Substitutions in a nanobody against a sigma factor 54 DNA-binding domain protein

The starting design was a 126-residue nanobody (VHH) that could not be placed reliably on its target, an RNA polymerase sigma factor 54 DNA-binding domain-containing protein from Gammaproteobacteria. All structures and binding outcomes here were computed, not measured.

Target sequence: MFFSSKVRTLGGGNCSSIVIKSFIKKIINTENHDKPFSDIQISSILNKQGLKVARRTVAKYREEMGFLSSSMRKKNYKLTFKGN

Starting design: QVQLQESGGGLVQAGGSLRLSCAASGGTSGLYYMAWFRQAPGKAREFAAGINLILGLTDYEDSVKGRFTISRDNAKNTMYLQMNSLKPEDTAVYYCAAVYYNDDINYRDPNDYEYWGKGTQVTVSS

Structure prediction before any mutation:
Amino acid sequence: MFFSSKVRTLGGGNCSSIVIKSFIKKIINTENHDKPFSDIQISSILNKQGLKVARRTVAKYREEMGFLSSSMRKKNYKLTFKGN
Amino acid sequence: QVQLQESGGGLVQAGGSLRLSCAASGGTSGLYYMAWFRQAPGKAREFAAGINLILGLTDYEDSVKGRFTISRDNAKNTMYLQMNSLKPEDTAVYYCAAVYYNDDINYRDPNDYEYWGKGTQVTVSS
Repeated sequence: MFFSSKVRTLGGGNCSSIVIKSFIKKIINTENHDKPFSDIQISSILNKQGLKVARRTVAKYREEMGFLSSSMRKKNYKLTFKGN
Repeated sequence: QVQLQESGGGLVQAGGSLRLSCAASGGTSGLYYMAWFRQAPGKAREFAAGINLILGLTDYEDSVKGRFTISRDNAKNTMYLQMNSLKPEDTAVYYCAAVYYNDDINYRDPNDYEYWGKGTQVTVSS
């Protein structure tokens, strides 16, 4: 059962890792392939939405989910036949 | 270019409801944030509600929290503002605004938005 729907009202502090990971996934899955979001940019995006997350935590969660660094994602996007 | 068109404004009695719509067209791919601003006579344009188009997260100015609900229909490229329990102080021209991602943007600051609709008048009588 998933109970993390209250993320929208957080004024900082601890958030469910499941929720933070889902947002990181959304950000990466919608990024401009010419300008992938860095971990600091992802952290900034989340913090501006009231989700207090440090860059190193973004990096940790991204790696746990199997997403490459932004520089490596950029290289991969250039080497694939996927669309923009 | 992105074009924004508001609709749904009008005259309503205090306690009533209105639903504003903002239809987005043109180069809408990659838009990051959309918001409703309002400008009462003789006052500065002020943030009312906003929505992050990637994350679906919403933000509300304190005076409208609990009464206004922002939402989006991705299939129609349309943002909505459901306004309930309207008060005379809600009387204003309501503007739809949109912006692409920018590291330095303050989403509550009207000066940081690139695209604007023409506005729709909301008048709440006592």

Residues are numbered sequentially along each chain, not by an antibody scheme. Every substitution was made in the nanobody, and each design was built on and compared with the current lead, initially the starting design.

With p.Ile54Val in CDR2, the first design ranked about the same. Valine kept the branched, hydrophobic character with one carbon fewer, and the binding position remained uncertain. The substitution was not kept.

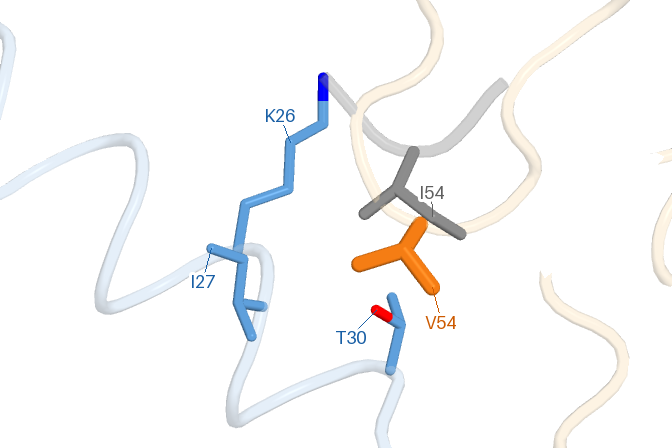
Close-up of p.Ile54Val with target Lys26, Ile27 and Thr30, showing the old side chain in gray, the new in orange and target residues in blue. The close-ups each come from a single predicted structure, whose polar contacts are dashed; the text follows the consensus of the predictions, so the two can differ.

The substitution p.Gly50Leu, also in CDR2, was predicted to bind worse and was dropped. It added bulk where there had been no side chain, but neither version docked convincingly, so contacts could not explain the loss.

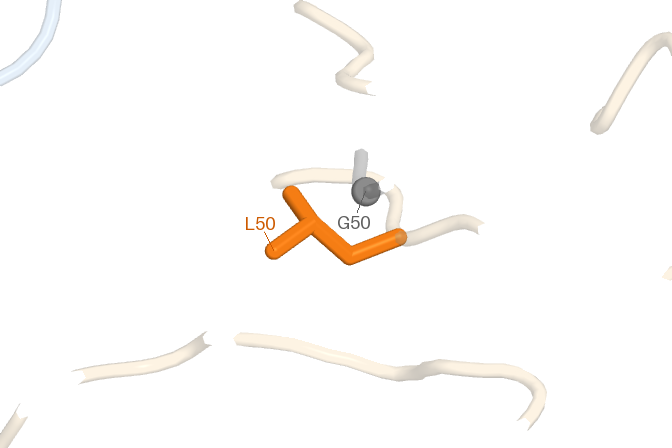
Close-up of p.Gly50Leu, with no target residue near enough to draw.

In CDR3, p.Tyr101Thr was expected to hurt. A large aromatic ring gave way to a small polar group, and the placement stayed unresolved. Tyrosine was retained.

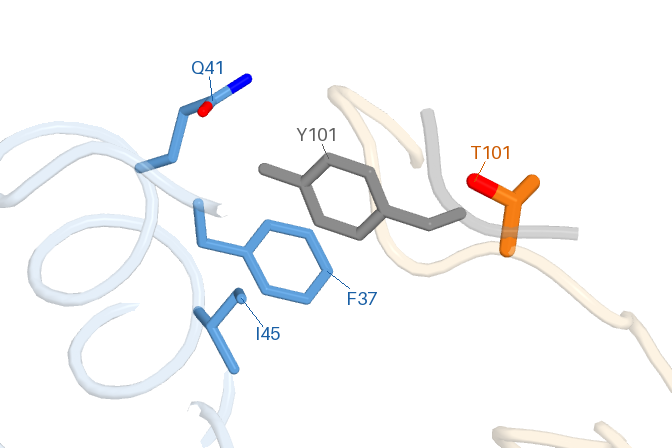
Close-up of p.Tyr101Thr with target Phe37, Gln41 and Ile45.

The design p.Thr58Ala/p.Tyr107Phe ranked better and became the current lead. Each substitution removed a hydroxyl, and the nanobody now took up a defined position. Phe107 in CDR3 grazed the target's Gln49, while Ala58 in CDR2 made no lasting contact. Neither could be credited separately.

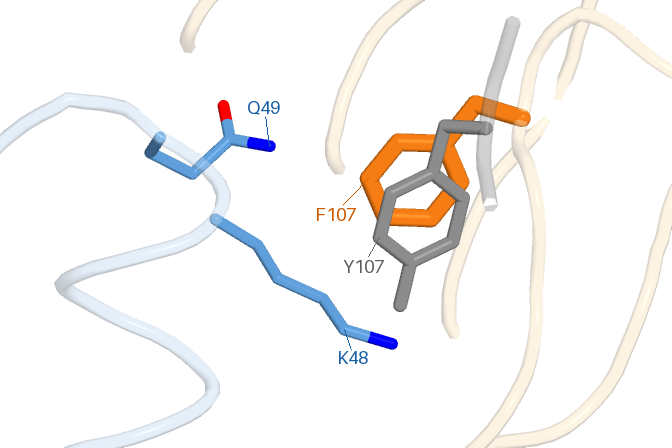
Close-up of p.Tyr107Phe with target Lys48 and Gln49.

Changing CDR2 by p.Asn52Leu/p.Asp59Glu gave what was expected to be a weaker binder, which was set aside. Asn52 had rested against the target's Gln49, whereas Asp59 had no consistent partner, and the new design lost its defined position. A polar amide may have suited the glutamine better than leucine did, though the longer acid at 59 could also have mattered.

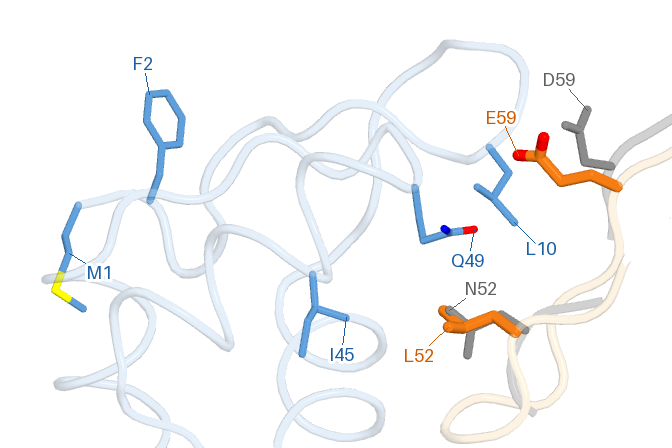
Close-up of p.Asn52Leu/p.Asp59Glu with target Met1, Phe2, Leu10, Ile45 and Gln49.

With p.Ala58Pro/p.Phe107Leu, the nanobody was predicted to bind far better. Where phenylalanine had only grazed the target's Gln49, Leu107 lay against Lys48. The nanobody's Ile105 joined it there, while its Leu55 left Gln49. The carbon stem of lysine offers a hydrophobic surface, which plausibly suited these aliphatic side chains. Pro58, like the alanine, made no lasting contact, but it may have stiffened CDR2. Both passed into the current lead, their shares of the gain unresolved.

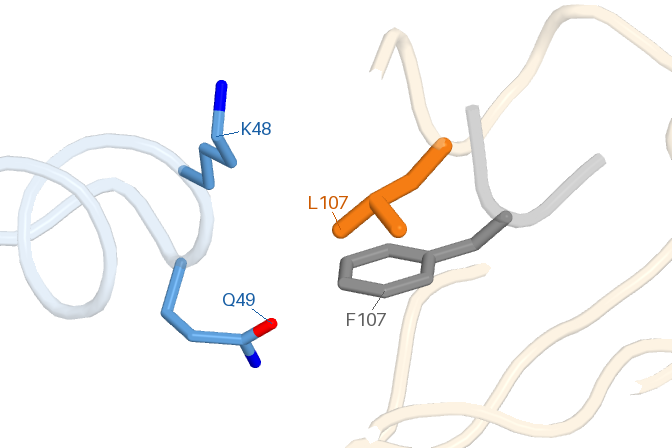
Close-up of p.Phe107Leu with target Lys48 and Gln49.

The CDR3 substitution p.Asn102Arg was expected to help and was carried forward. It added length and positive charge, yet neither residue engaged the target consistently, so the contacts left the gain unexplained.

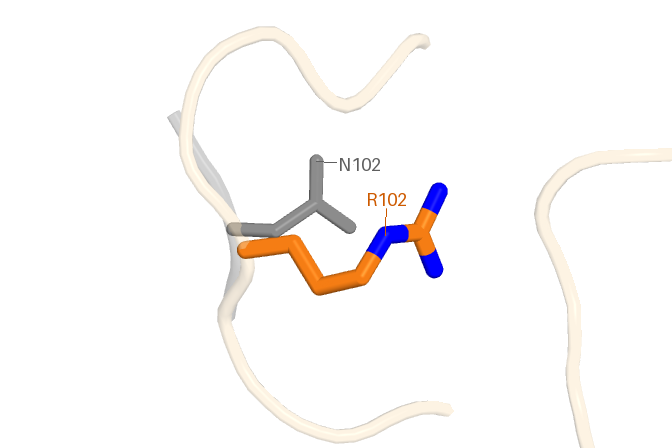
Close-up of p.Asn102Arg, with no target residue within drawing range.

The design p.Tyr33Leu/p.Leu107Asp ranked far worse and was discarded. In CDR1, Leu33 gave up the tyrosine's faint contact with the target's Gln49. Asp107 only brushed Lys48 and Gln49, and the nanobody's Ile105 and Asn52 lost their respective packing against those residues. Its Leu55 gained a backbone hydrogen bond to Lys26 and contact with Gln49, without rescuing the design. An acid beside a lysine might look attractive, but covering the lysine's stem appeared to matter more, although the CDR1 change may have contributed.

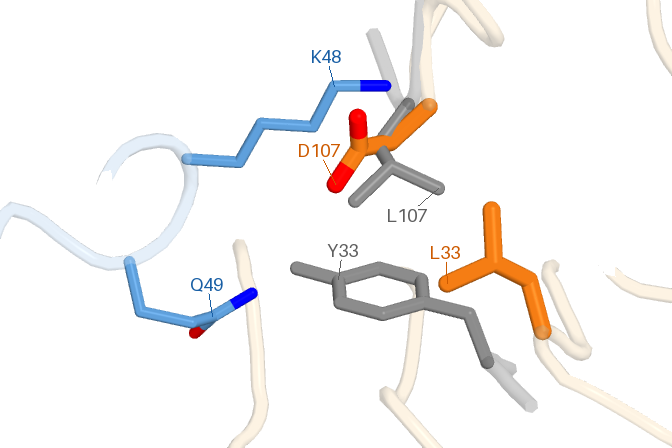
Close-up of p.Tyr33Leu/p.Leu107Asp with target Lys48 and Gln49.

With p.Leu57Ile in CDR2, the design was predicted to bind worse, so leucine stayed. Both isomers lay against the target's Phe23 and Gln49, but the nanobody's Leu107 came away from Lys48. Branching closer to the backbone may have shifted the fit enough to disturb CDR3.

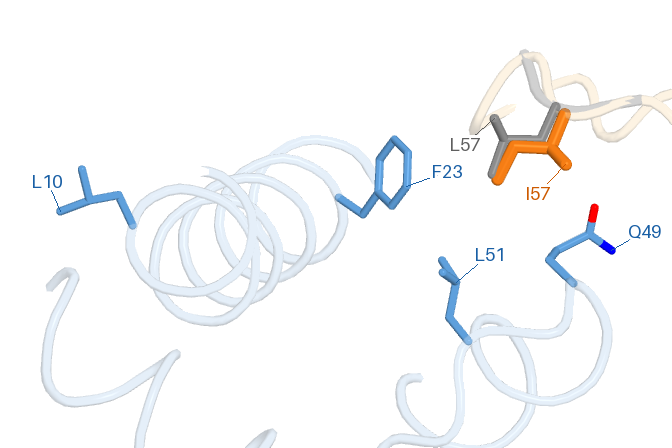
Close-up of p.Leu57Ile with target Leu10, Phe23, Gln49 and Leu51.

The pair p.Ile54Leu/p.Tyr101Lys was expected to hurt badly and was not kept. Ile54 had sat against the target's Ile27 and Phe37, and Tyr101 had covered Phe37, Gln41 and Ile45. Afterwards no reliable binding position remained. A flexible, charged lysine was probably a poor substitute for a ring on that largely hydrophobic patch, though it was not tested alone.

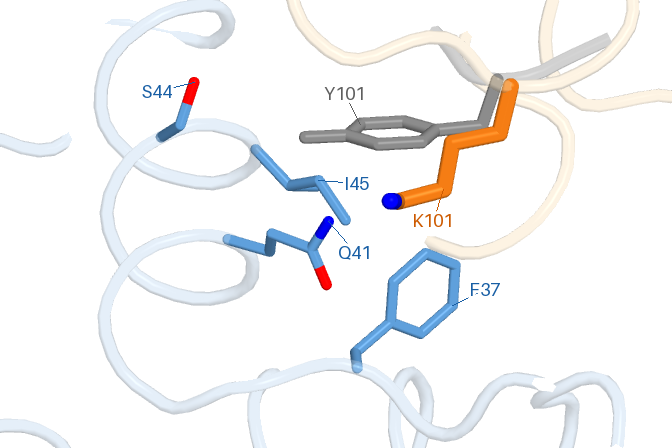
Close-up of p.Tyr101Lys, laid onto the earlier design's pose, with target Phe37, Gln41, Ser44 and Ile45.

At the same positions, p.Ile54Pro/p.Tyr101His ranked far worse than the current lead and was dropped. The contacts around the target's Phe37 gave way to an uncertain placement. Histidine offered a smaller, more polar ring, and proline could have bent CDR2, so either might have been responsible.

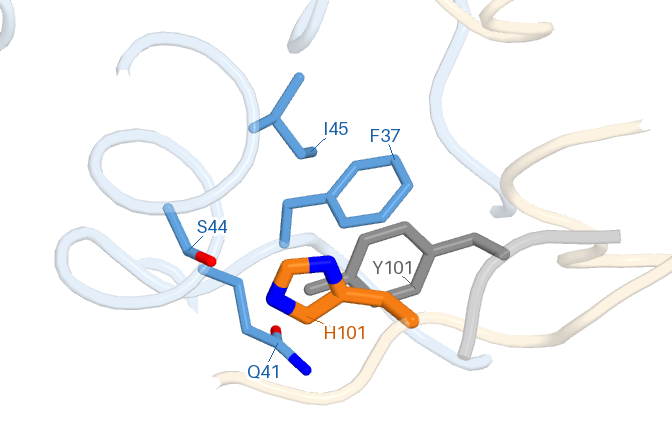
Close-up of p.Tyr101His with target Phe37, Gln41, Ser44 and Ile45.

The design carrying p.Leu55Val in CDR2 was expected to be a much weaker binder, and leucine was retained. Valine still met the target's Phe23 and Ile27, so the contacts alone did not explain so large a drop. The shorter side chain may have filled that hydrophobic surface less completely.

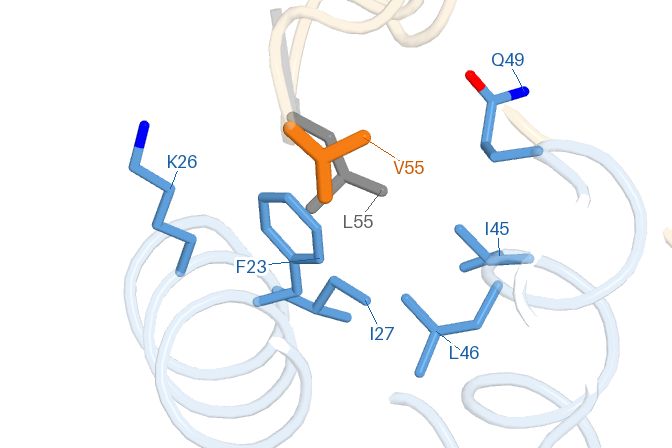
Close-up of p.Leu55Val with target Phe23, Lys26, Ile27, Ile45, Leu46 and Gln49.

With p.Asn52Ser/p.Ile54Met, the nanobody was predicted to bind far worse. The shorter Ser52 hardly reached the target's Gln49, and Met54 kept Phe37 but traded Ile27 for Ile45. In CDR3, Asp103 gained a backbone hydrogen bond to the target's Lys48, while Leu107 lost its hold there. The new bond apparently did not repay the lost packing, and neither substitution was kept.

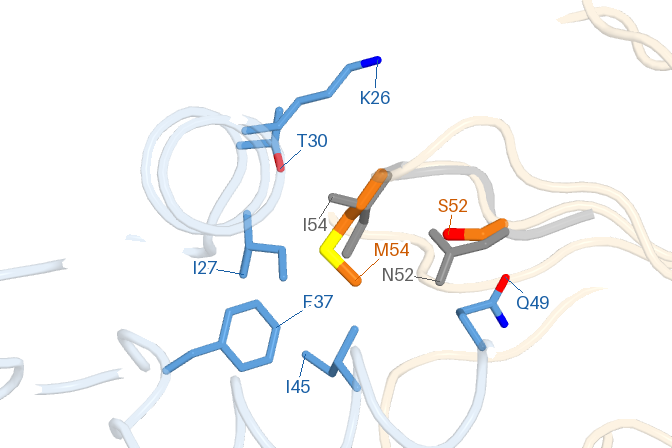
Close-up of p.Asn52Ser/p.Ile54Met with target Lys26, Ile27, Thr30, Phe37, Ile45 and Gln49.

The combination p.Leu57Ala/p.Ile105Glu was expected to hurt severely and was discarded. Leu57 had covered the target's Phe23 and Gln49, while Ile105 had lain along Lys48 and made a backbone hydrogen bond with it. With one shortened and the other charged, the design no longer docked reliably, probably because hydrophobic contact was removed from both loops at once.

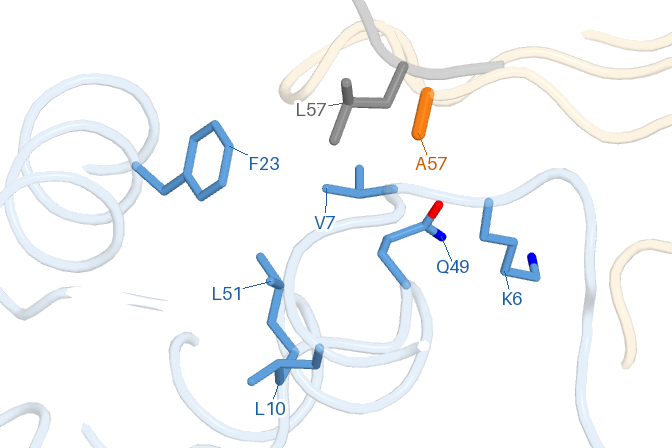
Close-up of p.Leu57Ala with target Lys6, Val7, Leu10, Phe23, Gln49 and Leu51.

Tried on the current lead, p.Gly50Leu ranked better and was kept. Glycine had made no lasting contact and leucine only skimmed the target's Gln49, but the interface rearranged. The nanobody's Tyr32 in CDR1 gained Phe37, its Ile54 moved from Ile27 and Phe37 to Lys26 and Thr30, and its Tyr101 left Gln41. The benefit was therefore probably indirect. The same substitution had been expected to hurt the starting design, so its value appeared to depend on the intervening changes.

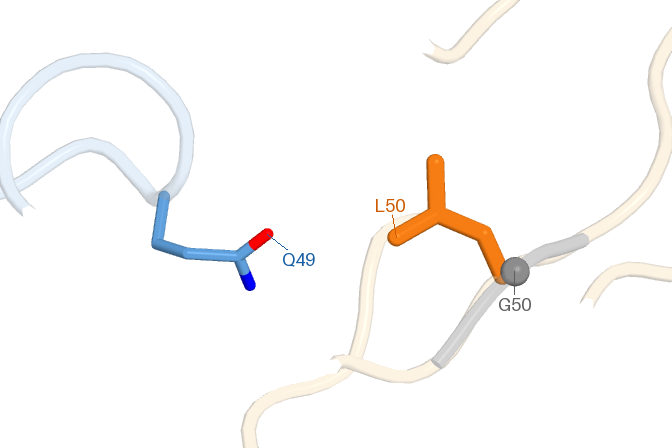
Close-up of p.Gly50Leu with target Gln49.

The design p.Leu50Tyr/p.Tyr101Phe was predicted to bind worse and was not adopted. Tyr50 exchanged a faint contact with the target's Gln49 for a hydrogen bond to the backbone of Lys48, and Phe101 kept the tyrosine's contacts with Phe37 and Ile45. The nanobody's Ile105 gained a backbone hydrogen bond to Lys48, but its Asn52 lost Gln49. The larger ring at 50 may have displaced Asn52, or the missing hydroxyl at 101 may have mattered.

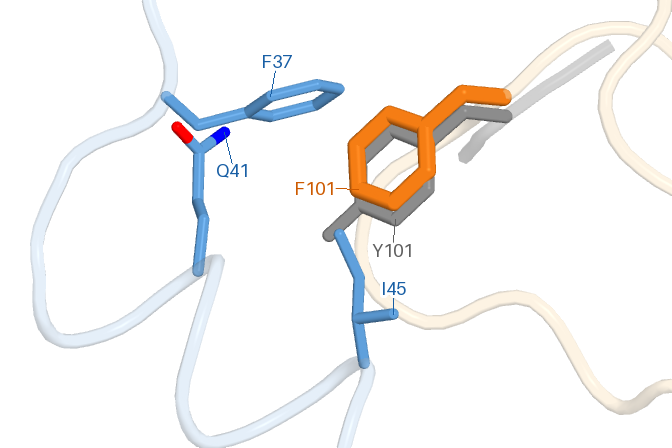
Close-up of p.Tyr101Phe with target Phe37, Gln41 and Ile45.

The best design overall was thus p.Gly50Leu/p.Thr58Pro/p.Asn102Arg/p.Tyr107Leu. It was predicted to bind far better than the starting design, with a confidently modelled interface.

Final design: QVQLQESGGGLVQAGGSLRLSCAASGGTSGLYYMAWFRQAPGKAREFAALINLILGLPDYEDSVKGRFTISRDNAKNTMYLQMNSLKPEDTAVYYCAAVYYRDDINLRDPNDYEYWGKGTQVTVSS

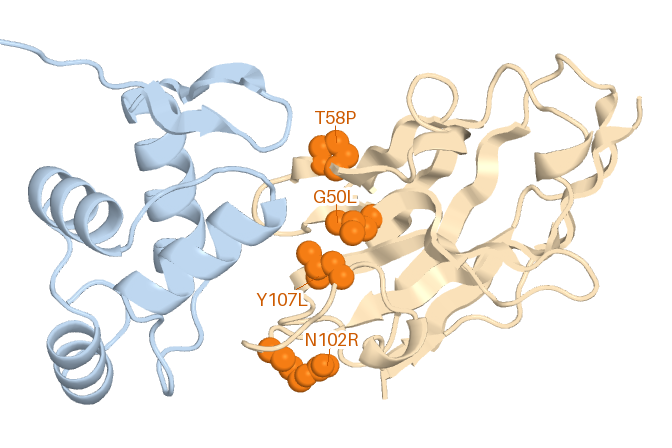
The whole final complex, with the target in pale blue, the nanobody in pale orange and side chains that differ from the start as orange spheres.

Against this mostly helical site, the predictions favored closely fitted hydrophobic side chains. In CDR2, Ile54 met the target's Lys26 and Thr30, Leu55 covered Phe23, Lys26 and Ile27, and Leu57 lay on Phe23 and Gln49, with a backbone hydrogen bond to the latter. Asn52 supplied an amide against Gln49. The aromatic rings of the nanobody's Tyr32 and Tyr101 covered the target's Phe37 and Ile45, while its Asp103 hydrogen-bonded to Gln41. The target's Lys48 was best served by aliphatic Ile105 and Leu107. Leu50, Pro58 and Arg102 were worth retaining despite little or no direct contact, although Pro58 was never tested alone.

The predictions argued most directly against shortening Leu55 or changing the branching of Leu57. They also disfavored replacing Tyr101 or Asn52 and putting acids at 105 or 107, though most of that evidence came from paired substitutions. Designs that gained a hydrogen bond while losing packing against the target's Lys48 or Gln49 consistently ranked worse.